A tyrosine on a helix is the landmark of this site on the DUF3343 domain-containing protein from a Clostridiaceae bacterium. The same helix carries a histidine, an isoleucine, a lysine and an arginine, and a nearby strand supplies a methionine.

Target sequence: MKISSNTSNDSDLQQLFVATFFTHYGAITFCKTLRDMGDPEARMIPAPRSLSVSCGSAVIFSISFNPDTMPNEDTEGVFRIIGDDDYVQIYEN

Starting minibinder, 89 residues: SLSPEEVEELKEKARRARERIKEKEPDPVRAAQFMLLARDIEALLELYRDTGDEENLRTIAEFLLAEAERLDPENEVTRVLREVLRRMQ

The two are predicted to dock like this:
Amino acid sequence: MKISSNTSNDSDLQQLFVATFFTHYGAITFCKTLRDMGDPEARMIPAPRSLSVSCGSAVIFSISFNPDTMPNEDTEGVFRIIGDDDYVQIYEN
Amino acid sequence: SLSPEEVEELKEKARRARERIKEKEPDPVRAAQFMLLARDIEALLELYRDTGDEENLRTIAEFLLAEAERLDPENEVTRVLREVLRRMQ
């Protein structure tokens, strides 16, 4: 997924997030759940190298993250993408 | 690329491999690990069917295969994973 750095600071931009997981299954099922919720941009990716992760599978997505309802039991962390290889952690298991 | 027919065939192979794990793998820890891998293969193939995202899902399948190879390169689950990756090419 391409991230526009020029307008990522503005309220007009679609937000992008990365979720990381303790297991491959957690990543796969999180991705399926997000697609079922209507985020056609949700997809599996290799975990970004700059993130310290337990498992190499991650999910990039664009719907607003709700920490009360969206994490599954294997969700390790969730990060908002703020630039090329720049992340702000917004959820921790 | 996997056709829809191939996806269903490979899911069935993964399911059958999972059913035979207790018979084929006497170590209960390794059996549990292969049960989880087989579940992961089935879920991955469903996501492949729904998205067609071959590049990223091939990378994830490679992670699963590396784990399966480390546990037992001759296990039926490992063989199914190899076949999944071979047909994704």
């Amino acid at each position: 997924m391409k991230i526009s750095s020029n307008t990522s600071n503005d309220s007009d931009l679609q937000q992008l997030f990365v979720a990381t997981f303790f297991t491959h299954y957690g990543a796969i099922t999180f991705c399926k759940t997000l697609r079922d919720m209507g985020d056609p941009e949700a997809r599996m990716i290799p975990a970004p190298r700059s993130l310290s992760v337990s498992c190499g599978s991650a999910v990039i997505f664009s719907i607003s993250f709700n920490p009360d309802t969206m994490p599954n039991e294997d969700t390790e962390g969730v990060f908002r993408i703020i630039g090329d290889d720049d992340y702000v952690q917004i959820y921790e298991n | 690329s996997l056709s829809p027919e191939e996806v269903e065939e490979l899911k069935e192979k993964a399911r059958r491999a999972r059913e035979r794990i207790k018979e084929k793998e006497p170590d209960p820890v390794r059996a549990a690990q292969f049960m989880l891998l087989a579940r992961d293969i089935e879920a991955l193939l469903e996501l492949y069917r729904d998205t067609g995202d071959e590049e990223n899902l091939r990378t994830i399948a490679e992670f699963l295969l590396a784990e399966a190879e480390r546990l037992d390169p001759e296990n039926e689950v490992t063989r199914v994973l190899r076949e999944v990756l071979r047909r994704m090419q």

The binder's second helix lies along target Tyr25, Ile28 and Lys32, while its third meets target His24, Met44 and Pro46. Each design is made from, and compared with, the best so far, called the current lead. All structures and binding effects here are predicted by computation, not measured in a laboratory.

## Design 1: p.Leu47Asp and p.Thr51Asp

Both swaps put aspartate on helix 2. Binder Leu47 nestles among target Ile28, Cys31, Lys32 and Met44, and binder Thr51 rests against target Arg35. Following these swaps, the target is predicted to be bound far worse than by the starting design.

The variant cannot be placed reliably on the target. Burying a carboxylate in a largely nonpolar patch is a likely cost, though the two swaps cannot be separated.

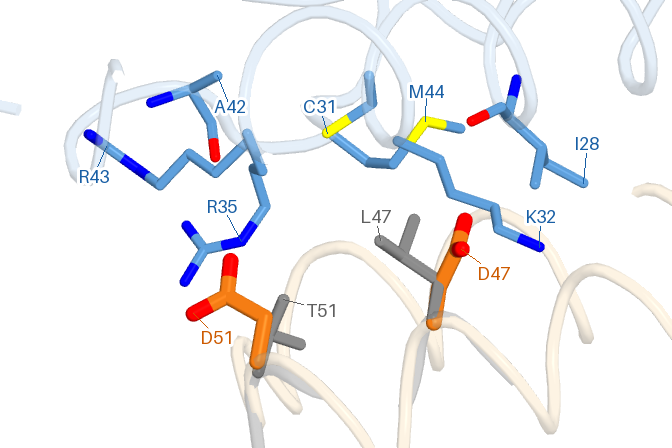
The p.Leu47Asp and p.Thr51Asp swaps overlaid on the earlier pose, with old side chains gray, new ones orange, and target residues including Ile28, Lys32, Arg35 and Met44 blue. The close-ups each come from a single predicted structure, whose polar contacts are dashed; the text goes by what most predictions agree on, which may be fewer bonds.

## Design 2: p.Leu47Gln

Here the same leucine, between target Ile28 and Met44, gives way to a neutral amide. In the p.Leu47Gln variant, the modelled interaction with the target is weakened.

No dependable binding arrangement emerges. Even without a charge, glutamine probably pays to shed water in a spot that suits leucine's hydrocarbon.

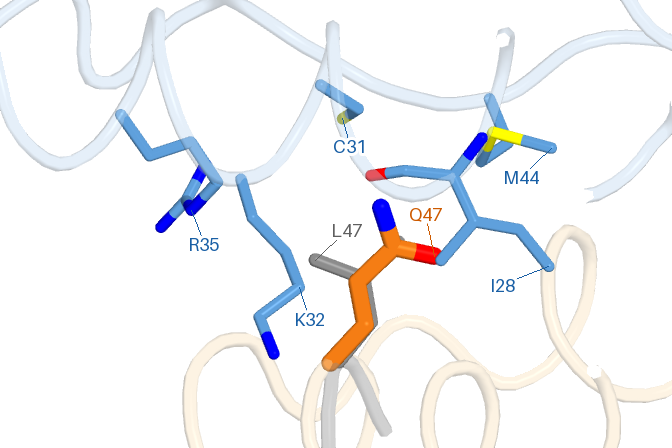
The p.Leu47Gln swap overlaid on the earlier pose, among target Ile28, Cys31, Lys32 and Met44.

## Design 3: p.Arg39Lys and p.Leu64Gly

Binder Arg39 on helix 2 leans on target Tyr25, and binder Leu64 on helix 3 touches target His24. The computed effect of these swaps on binding, judged against the current lead, is a large reduction.

The new contacts are too uncertain to describe. Glycine removes a side chain and tends to loosen helices, while lysine lacks arginine's flat end group; either could contribute.

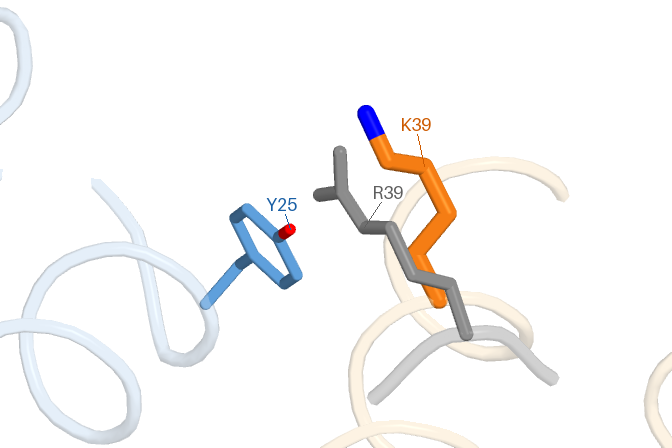
The p.Arg39Lys swap beside target Tyr25.

## Design 4: p.Arg39Glu

This swap reverses the charge of the binder arginine lying against target Tyr25. When the variant is assessed, the predicted verdict is strongly detrimental.

Its position on the target is unresolved. A carboxylate may be a poor partner for the electron-rich tyrosine ring, particularly with binder Asp40 next door.

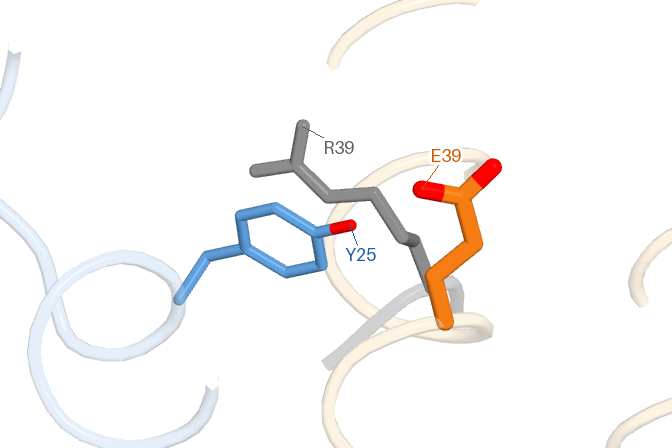
The p.Arg39Glu swap beside target Tyr25.

## Design 5: p.Ile60Gln

Binder Ile60 on helix 3 contacts target Met44 and Ser57. Checked in silico, p.Ile60Gln looks like a binder upgrade, and it becomes the current lead.

Glutamine stays against target Met44 and hydrogen-bonds to target His24 and Ser57. These polar partners plausibly repay the cost of burying an amide. Elsewhere, binder Glu46 loses its salt bridge to target Lys32, and binder Asn56 its hydrogen bond to the target Met44 backbone.

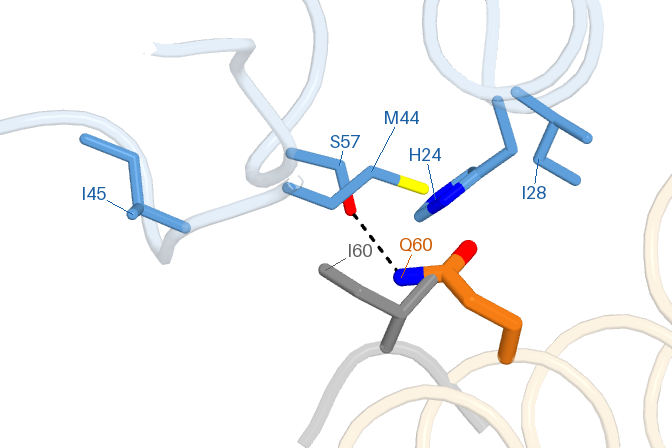
The p.Ile60Gln swap among target His24, Ile28, Met44 and Ser57.

## Design 6: p.Asn56Glu

In the current lead, Asn56 on helix 3 rests against target Met44. The p.Asn56Glu swap yields a binder expected to grip the target far less firmly.

Glutamate keeps that contact and adds a hydrogen bond to the Met44 backbone, while binder Leu44 parts from target Ile28. These changes do not readily explain so large a drop; an extra hydrogen bond guarantees nothing.

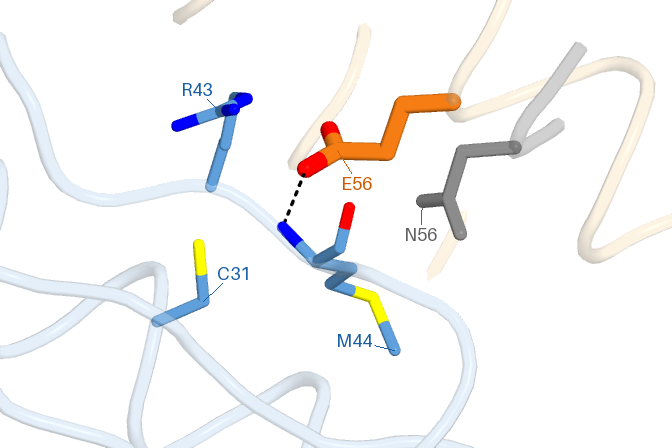
The p.Asn56Glu swap near target Cys31, Arg43 and Met44.

## Design 7: p.Asp50Glu

Binder Asp50 on helix 2 forms a salt bridge with target Lys32 and a backbone hydrogen bond with target Arg35, close to the like charge of target Asp36. Following p.Asp50Glu, the target is predicted to be bound much worse than by the current lead.

The salt bridge and the acidic neighbour remain, but the hydrogen bond disappears. With charge unchanged, the added length probably spoils the local geometry.

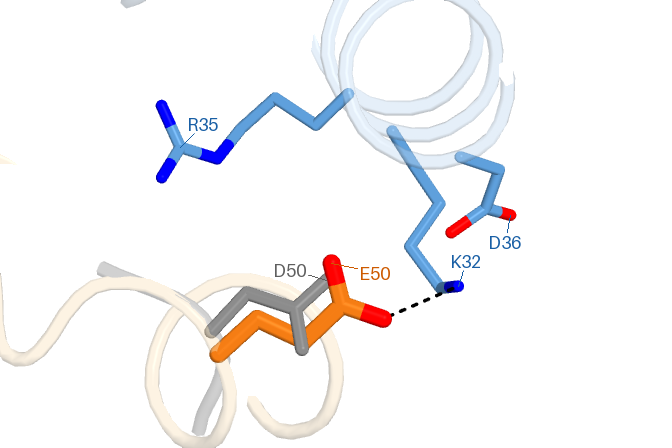
The p.Asp50Glu swap with target Lys32, Arg35 and Asp36.

## Design 8: p.Asn56Met

The binder asparagine beside target Met44 now becomes longer and nonpolar. In the p.Asn56Met variant, the computed interaction is greatly weakened.

Methionine still touches target Met44, so the contacts offer no explanation. Together with the glutamate result, this suggests that the position prefers a short side chain.

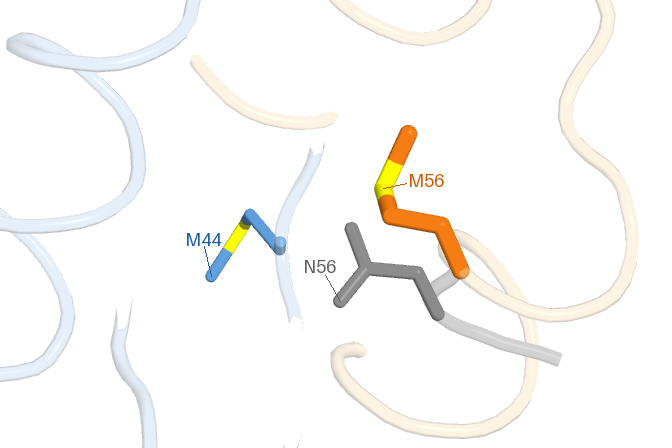
The p.Asn56Met swap against target Met44.

## Design 9: p.Glu46Arg and p.Phe63Arg

Binder Glu46 on helix 2 lies against target Lys32, and binder Phe63 on helix 3 against target His24. Judged against the current lead, the predicted effect of the two arginines is a steep reduction in binding.

No trustworthy complex is obtained. Arg46 may repel target Lys32, and Arg63 may bury a charge where a ring used to sit, but neither swap is tested alone.

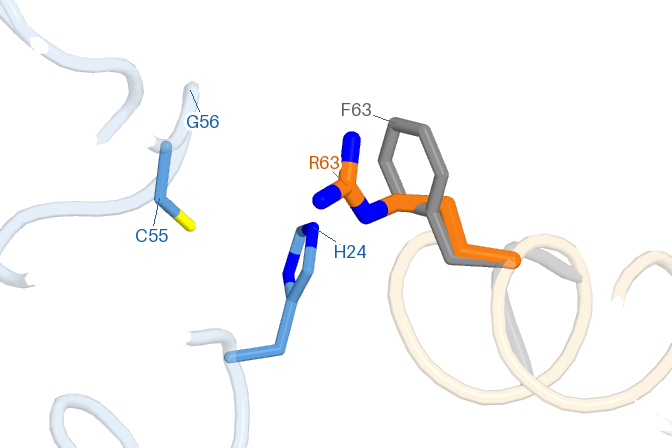
The p.Phe63Arg swap overlaid on the earlier pose, near target His24, Cys55 and Gly56.

## Design 10: p.Leu47Lys

Binder Leu47 currently touches target Cys31, Lys32 and Met44. With lysine in its place, the computed verdict is severely detrimental.

The binder finds no well-defined seat. Acidic, neutral polar and basic replacements have now all fared poorly, which points to a need for nonpolar surface here. Repulsion from target Lys32 may add to the penalty.

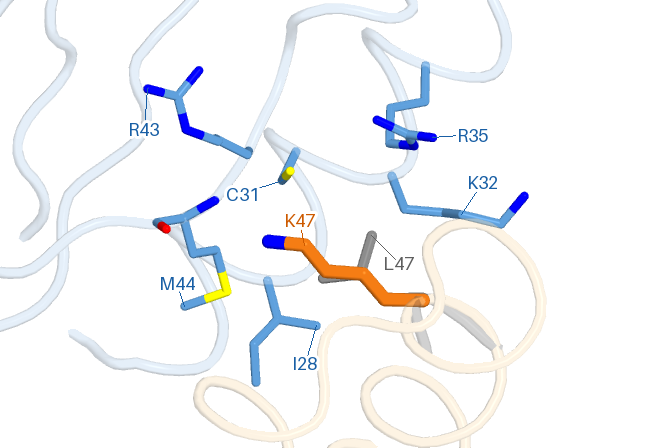
The p.Leu47Lys swap overlaid on the earlier pose, among target Ile28, Cys31, Lys32 and Met44.

## Design 11: p.Asp40Ser and p.Gln60Ile

Binder Asp40 on helix 2 abuts target Tyr25, while binder Gln60 hydrogen-bonds to target His24 and Ser57 and touches Met44. Checked in silico, the pair looks like a major upgrade, and both swaps are carried forward.

Ser40 stays against target Tyr25, and the restored Ile60 contacts target Ile28, Met44 and Ser57. Binder Leu36 now reaches target Thr23 and Tyr25, and binder Glu46 regains its salt bridge.

This design differs from the start only by p.Asp40Ser, so serine earns the credit for the gain over that sequence. A small, neutral residue probably lets helix 2 settle closer to the tyrosine. Whether Gln60 would help alongside Ser40 is untested.

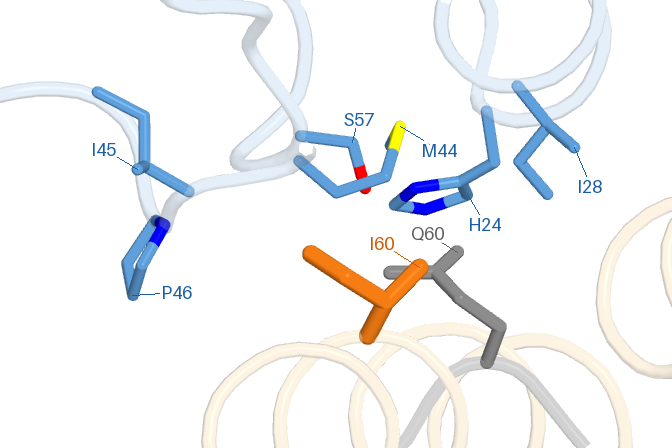
The p.Gln60Ile swap among target His24, Ile28, Met44 and Ser57.

## Design 12: p.Leu36Asp and p.Phe63Ile

Binder Leu36 on helix 2 touches target Thr23 and Tyr25; binder Phe63 touches target His24 and Gly56. Swapping both yields a binder predicted to grip the target more firmly, and it becomes the current lead.

Binder Asp36 hydrogen-bonds to the backbone of target His24 and Tyr25, and binder Ser40 also bonds to the Tyr25 backbone. Binder Ile63 sits against target Pro46 and Gly56. Aspartate often caps the exposed backbone amides at the start of a helix and may do so here, although the gain belongs to the pair.

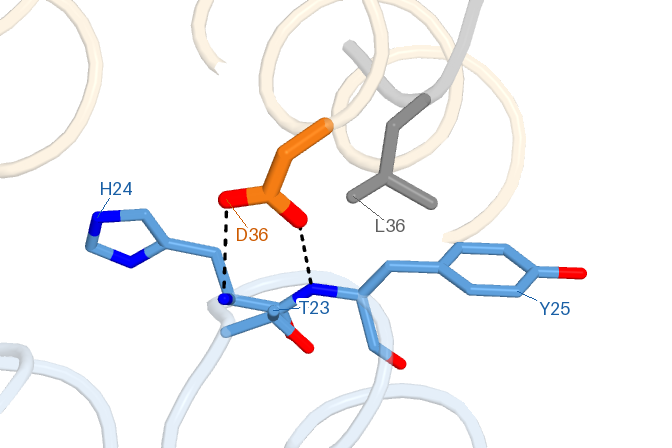
The p.Leu36Asp swap with target Thr23, His24 and Tyr25.

## Design 13: p.Leu47Met and p.Asn56Leu

Binder Leu47 contacts target Cys31, Lys32 and Met44, whereas binder Asn56 only grazes target Arg43 and Met44. Following these swaps, the target is expected to be bound worse than by the current lead.

Met47 keeps only target Lys32, and Leu56 just brushes target Arg35. Binder Ala43 and Leu44 lose touch with target Ile28. Leucine's branched shape may matter at position 47, though the bulkier residue at 56 could equally be responsible.

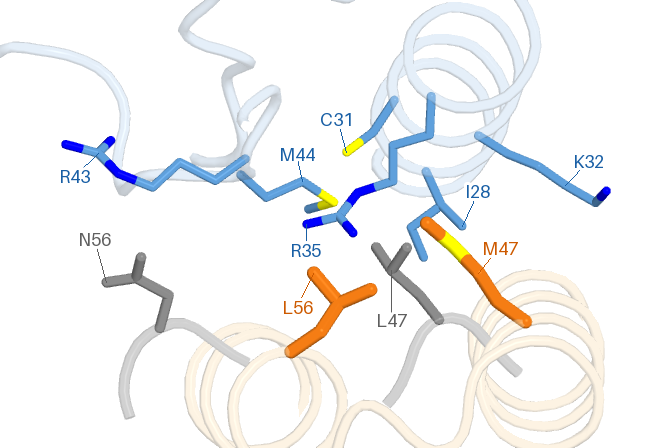
The p.Leu47Met and p.Asn56Leu swaps near target Lys32, Arg35, Arg43 and Met44.

## Design 14: p.Asp53Trp and p.Ile60Leu

Binder Asp53, in the loop between helices 2 and 3, scarcely reaches target Arg43, and binder Ile60 lies on target Met44 and Ile45. In this variant, the modelled interaction is roughly preserved, and the current lead stays.

Trp53 meets target Cys31 and Arg35, and Leu60 meets target Ile28 and Met44. Losses elsewhere, including binder Thr59 against target Pro46, may cancel what the large ring adds.

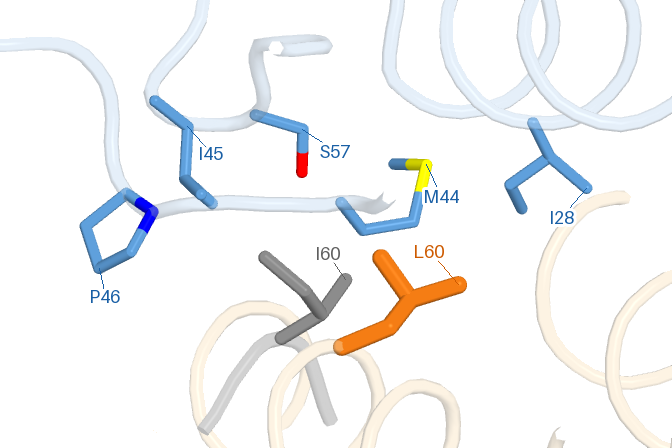
The p.Ile60Leu swap among target Ile28, Met44, Ile45 and Pro46.

## Design 15: p.Leu44Ala

Binder Leu44 on helix 2 presses against target Ile28. The predicted effect of trimming it to alanine is an improvement in binding, and this design becomes the current lead.

Alanine hardly reaches Ile28, but binder Asp53 gains a salt bridge with target Arg35, and binder Asn56 settles against target Arg43. Some contacts lapse, including binder Leu47 with target Cys31. Removing bulk may allow a more favorable seating overall.

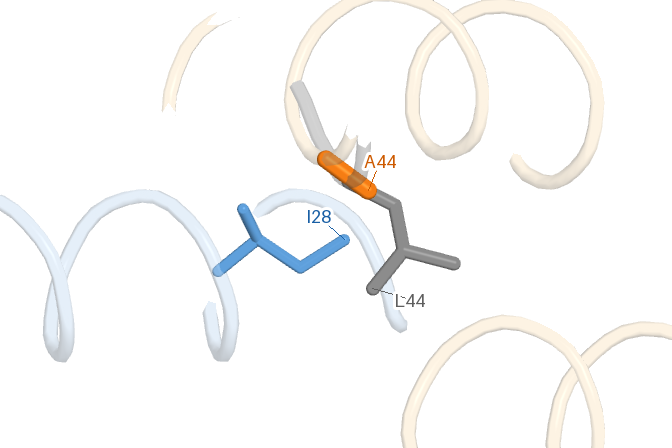
The p.Leu44Ala swap opposite target Ile28.

## Design 16: p.Leu37Ile and p.Arg39Met

On helix 2, binder Leu37 skims target His24 and binder Arg39 lies against target Tyr25. The computed verdict on these swaps is inconsequential, so neither is kept.

Ile37 remains peripheral, and Met39 maintains the tyrosine contact. Position 39 therefore seems to need a long side chain free of negative charge more than it needs a positive one.

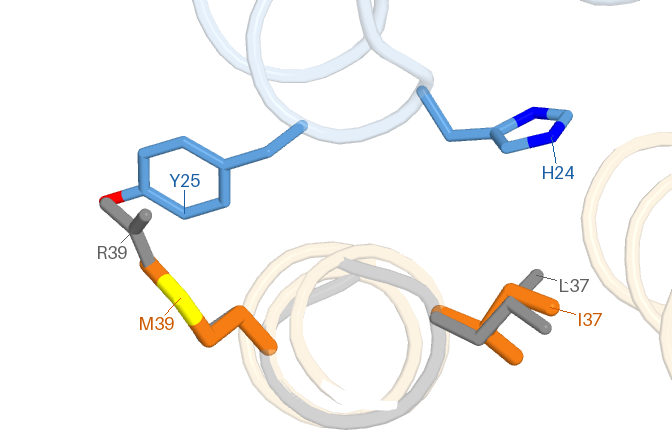
The p.Arg39Met and p.Leu37Ile swaps beside target His24 and Tyr25.

## What this target wants

The best overall is design 15, predicted to bind far better than the start. It carries p.Leu36Asp, p.Asp40Ser, p.Leu44Ala and p.Phe63Ile, and its interface is modelled with confidence.

Final sequence: SLSPEEVEELKEKARRARERIKEKEPDPVRAAQFMDLARSIEAALELYRDTGDEENLRTIAEILLAEAERLDPENEVTRVLREVLRRMQ

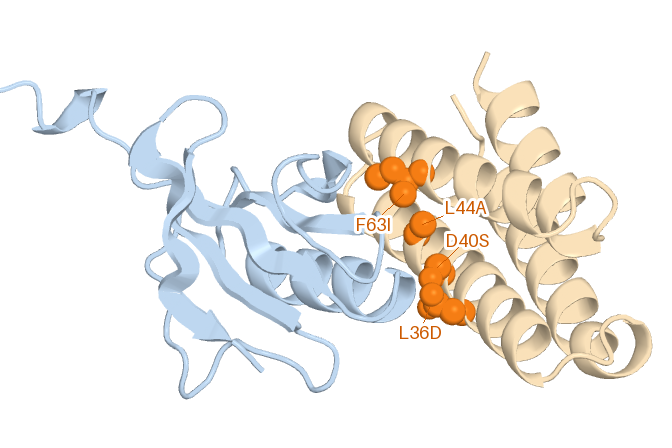
The whole final complex, with the target pale blue, the binder pale orange and side chains that differ from the start as orange spheres.

Around target His24 and Tyr25, the predictions favor short binder side chains that hydrogen-bond to the backbone: Ser40 and, with less direct evidence, Asp36. Binder arginine or methionine at 39 covers the tyrosine, while binder Leu64 and Glu67 meet the histidine.

Across the middle, they favor branched nonpolar binder residues: Leu47 against target Lys32, Ile60 against target Ile28 and Met44, and Ile63 against target Ile45, Pro46 and Ser57. Position 60 also accepts a hydrogen-bonding glutamine, at least in the starting background. Small alanines at binder 43 and 44 leave room for target Ile28.

At the basic edge, binder Asp50 and Asp53 pair with target Lys32 and Arg35, and binder Asn56 bonds to the target Met44 backbone.

In the binder, the predictions disfavor polar or charged residues at 47, acids at 39 and 40, and longer side chains at 50 and 56. Glycine at 64 and arginines at 46 and 63 are also suspect, though each appears only in a paired swap.